# Mutating a minibinder against the RBD domain of RGS14

The target, the RBD domain of mouse Regulator of G-protein signaling 14: TFQLELVGLERVVRISAKPTKRLQEALQPILAKHGLSLDQVVLHRPGEKQPMDLENPVSSVASQTLVLDTP

The starting design, an 86-residue minibinder: SETVEVQVFRRGRRRPVTLTEPAGEVDPERVADFAAAQGAIRMVLVGSRRRRLRRLRRVIRRAARRRLGPAAEVRLAVSETEKDNN

Structure prediction before any mutation:
Amino acid sequence: TFQLELVGLERVVRISAKPTKRLQEALQPILAKHGLSLDQVVLHRPGEKQPMDLENPVSSVASQTLVLDTP
Amino acid sequence: SETVEVQVFRRGRRRPVTLTEPAGEVDPERVADFAAAQGAIRMVLVGSRRRRLRRLRRVIRRAARRRLGPAAEVRLAVSETEKDNN
Repeated sequence: TFQLELVGLERVVRISAKPTKRLQEALQPILAKHGLSLDQVVLHRPGEKQPMDLENPVSSVASQTLVLDTP
Repeated sequence: SETVEVQVFRRGRRRPVTLTEPAGEVDPERVADFAAAQGAIRMVLVGSRRRRLRRLRRVIRRAARRRLGPAAEVRLAVSETEKDNN
């Protein structure tokens, strides 16, 4: 699992997904729940401005917190 | 009973350090001391009730600014869980 802060929505989501699943796939359900799409958001690590590669697997961010911004 | 999780983010660290308290027992001065001791760049208050979180953010931000300076950042977030069943 990993934790996702949805900054514009003031929400934190704990996401449970298979380790081999790509981040773009793991994010789809929570984005859909909140009426958002991948092209409306930027994913980055806390304190870092550089966007993350959404092809990274969930295993690469296990137990970490990621930040989802809407520019 | 309801809890509030204070997530403290530090420069260059991928994971926050957390302090969890019963929602009615959150002491803003203790939280600010903890954040200062950790070298916080940002705090996120996570809980289930947005109105309570707004009140706590206000008092915690005031306490944190006295210790860390006027740029101390405190956010709030309502928690939820997303489970992948497929």

The site on the target includes a strand running from E10 to S16, a helical surface bearing A26, P29, I30 and K33, and a region around E5, R45 and Q64. All structures and changes in binding are predictions, not measurements.

Each mutant is made from the running best. At first this is the starting design, which cannot be reliably placed on the target.

## Q to H at position 7

Does Q to H at position 7 disrupt the binder's association with the target? No, predicted association is essentially unaffected. Neither version of this first-strand residue yields a dependable complex, so there are no contacts to compare. The starting design stays.

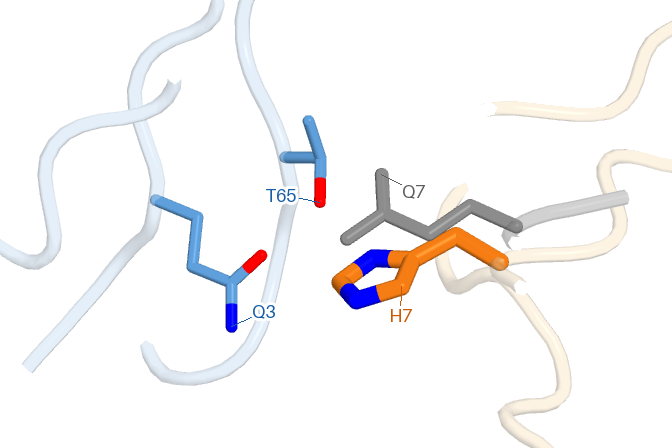
Q to H at position 7, with the old side chain in gray, the new one in orange and target residues Q3 and T65 in blue. Each close-up shows one of several predicted models, with close polar atoms joined by dashes; a bond that most other predictions lack is treated as absent in the text.

## E to D at position 5, L to R at position 76

What happens to binding with E to D at position 5 and L to R at position 76? It likely stays put. With a shorter acid in the first strand and a new positive charge in the fourth, the binder's placement remains uncertain. Neither mutation is kept.

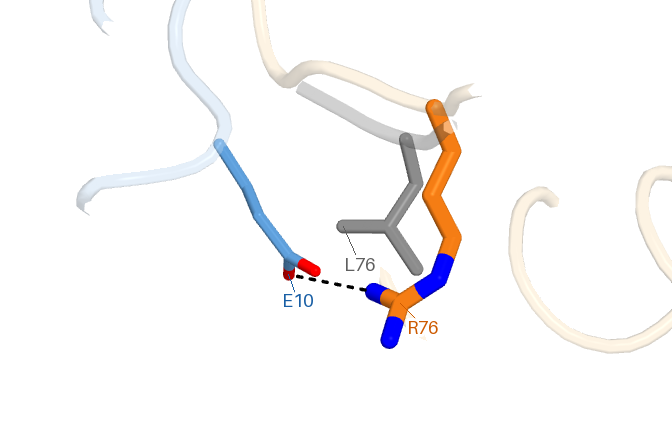
L to R at position 76, with target E10.

## V to H at position 44, E to Q at position 80

Can V to H at position 44 and E to Q at position 80 be regarded as beneficial? No, the pair is predicted to be detrimental and is dropped. The third strand gains a polar ring and the fourth loses a charge, but without a trustworthy complex, contacts cannot explain the decline.

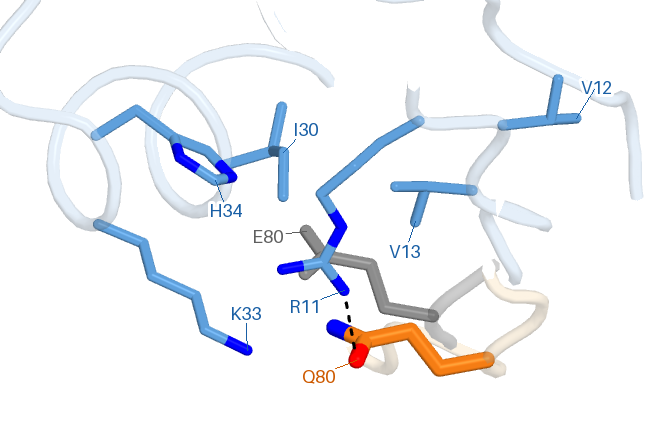
E to Q at position 80, with target residues including R11, V13 and K33.

## E to V at position 82, K to D at position 83

Would E to V at position 82 and K to D at position 83 make a stronger or weaker binder? Much stronger, by prediction, and this mutant becomes the running best.

The binder now sits in a well-defined place. In its fourth strand, V82 rests against target V13 and I30 and forms backbone hydrogen bonds with target R14 and S16, as paired strands do in a sheet. Binder D83 only grazes target S16. Valine favours strands and plausibly suits this nonpolar patch better than charged glutamate, although neither mutation is tested alone.

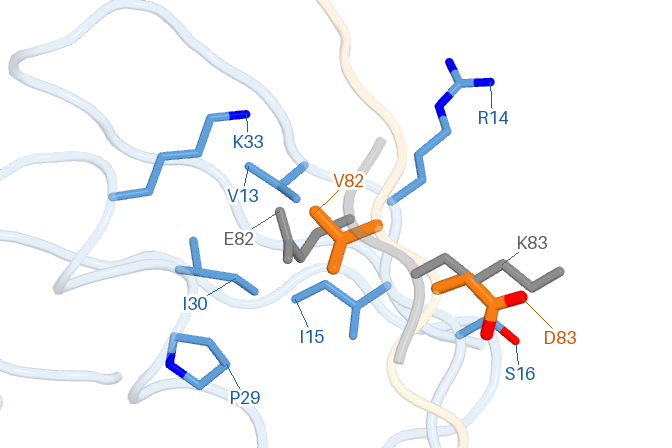
E to V at position 82 and K to D at position 83, with target residues including V13, R14, S16 and I30.

## S to I at position 79, V to L at position 82

Do S to I at position 79 and V to L at position 82 favour or disfavour binding? As modelled, they do neither, and the running best stands.

Binder I79 lies against target V12 and R14, which serine only skims. Binder L82 keeps the backbone pairing but trades target V13 and I30 for I15 and P29. With contacts also gained and lost elsewhere, the changes may simply balance.

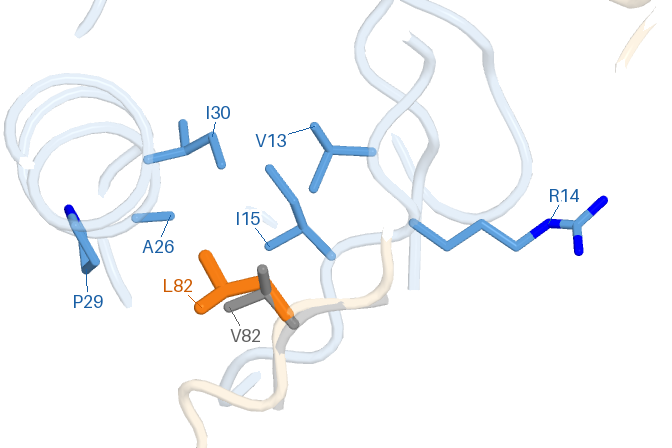
V to L at position 82, with target residues including V13, I15, P29 and I30.

## R to K at position 14, R to E at position 42

Do R to K at position 14 and R to E at position 42 disrupt association? Yes, predicted association is severely disrupted, and the pair is rejected.

In the running best, the binder's loop residue R14 contacts target R45 and Q64, and its third-strand R42 meets target P46. The mutant can no longer be placed reliably. Reversing a charge is chemically more drastic than exchanging two basic residues, but this pair cannot establish which is responsible.

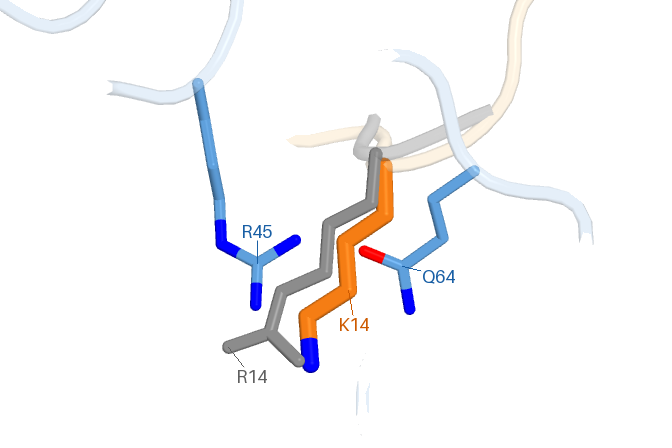
R to K at position 14, with target R45 and Q64.

## R to N at positions 15 and 75

What happens to binding with R to N at both positions 15 and 75? It likely goes down, so both arginines stay.

Binder R75, in the fourth strand, forms a salt bridge with target E5 and touches target V7, whereas N75 finds no lasting partner. Loop position 15 shifts from target S63 to Q64. Asparagine's shorter reach and lack of charge may be the cost, even though binder R42 picks up a bridge to target E5.

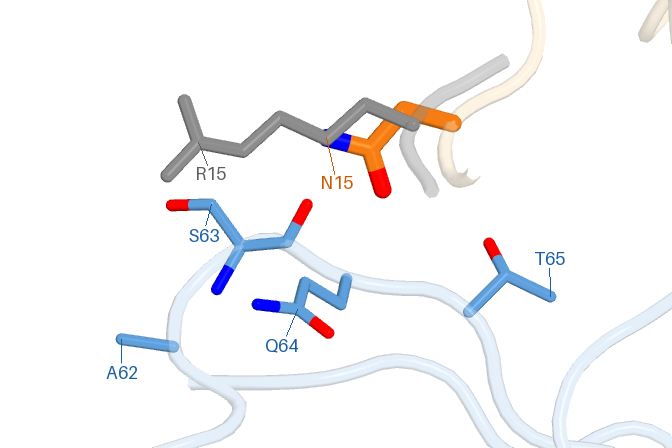
R to N at position 15, with target A62, S63, Q64 and T65.

## V to N at position 44, L to R at position 76

Are V to N at position 44 and L to R at position 76 beneficial for engaging the target? No, they are computed to be detrimental and are not kept.

Binder position 44 stays at the margin of the interface. Binder R76 turns leucine's simple contact with target E10 into a salt bridge, but binder F9, R14 and R75 lose contact with target T65, Q64 and V7, respectively. These losses may outweigh the bridge and the new contacts toward the binder's tail.

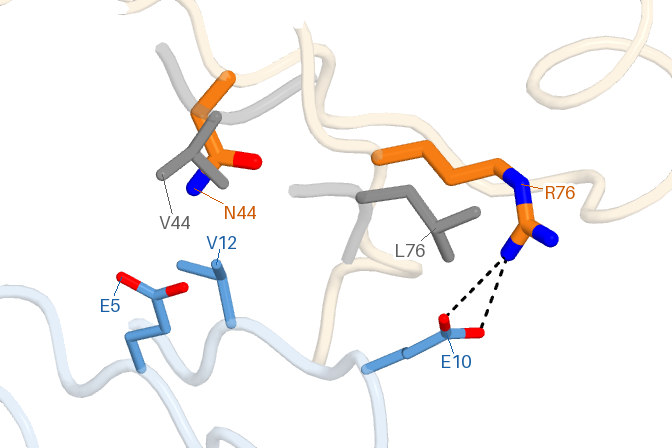
L to R at position 76 and V to N at position 44, with target E5, E10 and V12.

## R to L at position 14

Would R to L at position 14 give a stronger or weaker binder? Weaker, by prediction, so arginine remains.

Leucine keeps the contacts with target R45 and Q64 and removes a positive charge close to that R45. This looks helpful, as do new contacts between the binder's tail and target A17, so the contacts leave the result unexplained.

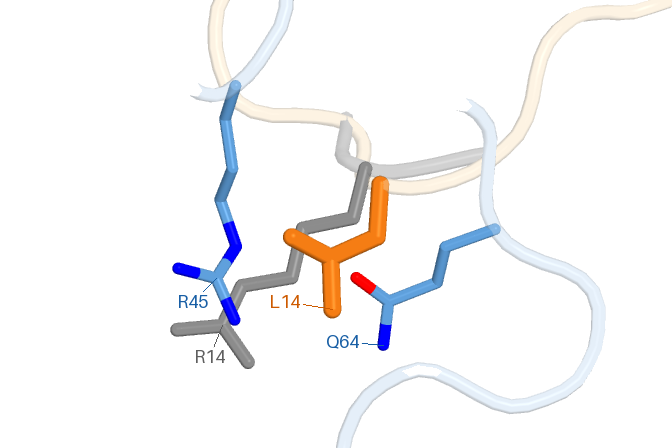
R to L at position 14, with target R45 and Q64.

## R to K at position 50, L to F at position 76

Do R to K at position 50 and L to F at position 76 favour or disfavour binding? They are expected to disfavour it, and neither is carried forward.

In the binder's second helix, K50 preserves the salt bridge to target E10 and avoids arginine's closeness to target R11. Binder F76 lies against target E10, as leucine does. The cost may be indirect: despite gains elsewhere, binder R75 lets go of target E5 and V7, and binder N85 loses its hydrogen bond to target S16.

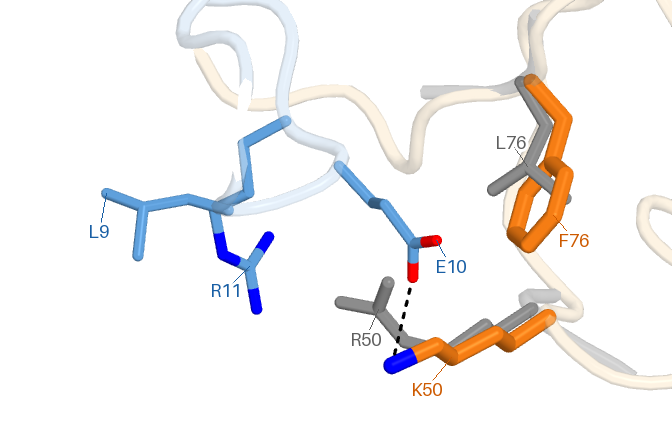
R to K at position 50 and L to F at position 76, with target L9, E10 and R11.

## R to E at position 15

Does R to E at position 15 disrupt association? Yes, modelled association weakens, and the running best is unchanged.

Binder R15 rests on target S63, while glutamate only brushes target S63 and Q64. The tail gains contacts, but binder V82 loses target I30. Since the asparagine mutant also fares worse, this loop position may prefer a long, positive side chain.

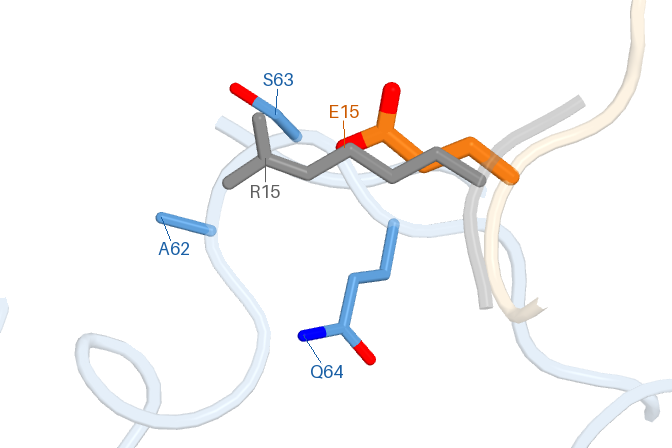
R to E at position 15, with target A62, S63 and Q64.

## D to L at position 84

What happens to binding with D to L at position 84? It likely goes up sharply, making this the new running best.

In the binder's tail loop, D84 forms a salt bridge with target K21. Leucine gives that up but nestles among target I15, A17, K21 and A26, keeping the backbone hydrogen bond to target S16. Covering this largely nonpolar pocket is probably worth more than a charge pair that competes with water.

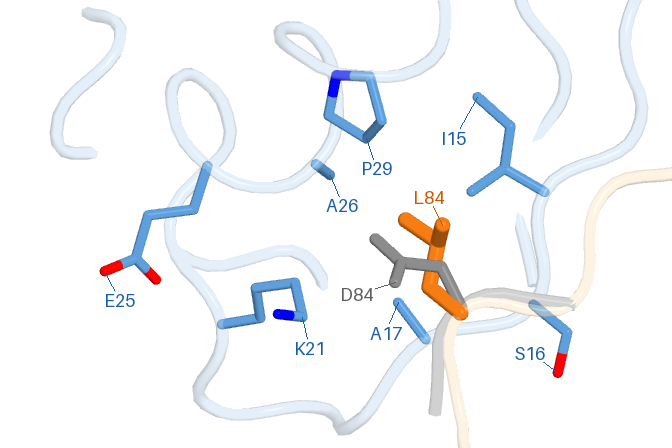
D to L at position 84, with target residues including I15, A17, K21 and A26.

## L to A at positions 76 and 84

Can L to A at both positions 76 and 84 be regarded as beneficial? No, the predicted effect is detrimental, and the pair is set aside.

Binder A76 scarcely reaches target E10. Binder A84 keeps its backbone bond and touches target A26 and P29, but loses target I15, A17 and K21. An underfilled pocket is a reasonable inference, though binder R57 also loses its salt bridge to target E10.

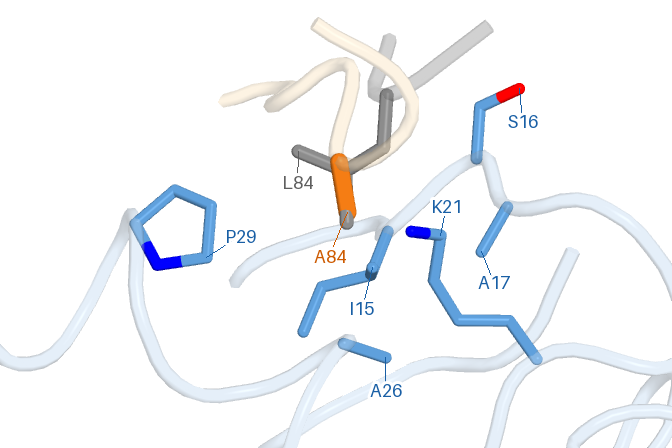
L to A at position 84, with target residues including I15, A17, A26 and P29.

## R to K at position 14, L to A at position 76

Would R to K at position 14 and L to A at position 76 make a stronger or weaker binder? Stronger, as computed, and both enter the running best.

Like arginine, binder K14 contacts target R45 and Q64, with the like charges still close. Binder A76 largely withdraws from target E10, while binder R50 gains hydrogen bonds to the backbone of target L9 and E10. Binder R42 replaces R75 as the partner of target E5.

Alanine may give the binder's helix room to settle, but neither mutation is isolated. Their success here suggests that their earlier companions, binder E42 and A84, account for those mutants' declines.

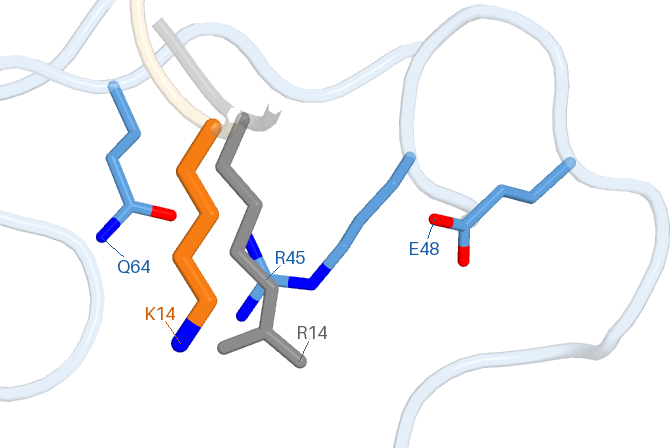
R to K at position 14, with target R45, E48 and Q64.

## The overall best design

The best sequence: SETVEVQVFRRGRKRPVTLTEPAGEVDPERVADFAAAQGAIRMVLVGSRRRRLRRLRRVIRRAARRRLGPAAEVRAAVSETVDLNN

It is predicted to bind far better than the start. It carries R to K at position 14, L to A at position 76, E to V at position 82, K to D at position 83 and D to L at position 84.

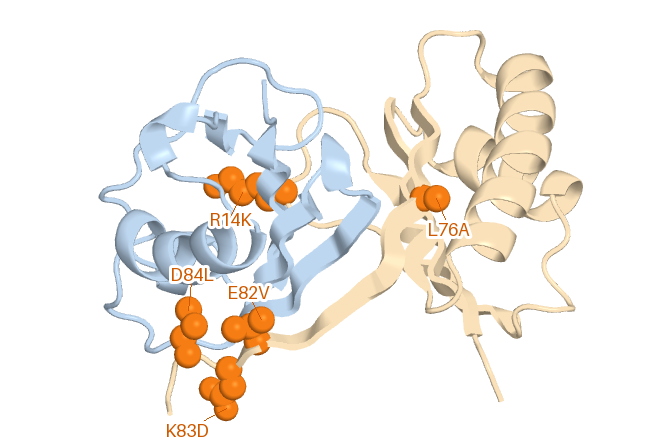
The whole final complex, with the target in pale blue, the binder in pale orange and side chains that differ from the start as orange spheres.

## What this target wants from a binder

The predictions favour a strand that pairs with the target's E10 to S16 stretch through the backbone of binder V78, E80 and V82, continuing into L84. Position 82 suits a nonpolar side chain such as valine or leucine. The clearest preference is at position 84, where leucine fills the pocket by target I15 and A26.

Around this core, the favoured design matches charges. Binder R50, R54 and R57 surround target E10, binder R42 meets target E5, binder E5 meets target R14, and binder E80 bridges to target R11 and K33. The binder's loop does best with a basic residue at 14 and arginine at 15, while alanine suffices at 76, at least alongside K14.

The predictions argue against leucine at binder position 14, glutamate at 15 and aspartate at 84. Less certainly, because the evidence comes from paired mutations, they also discourage glutamate at 42 or 82, alanine at 84 and larger side chains at 76.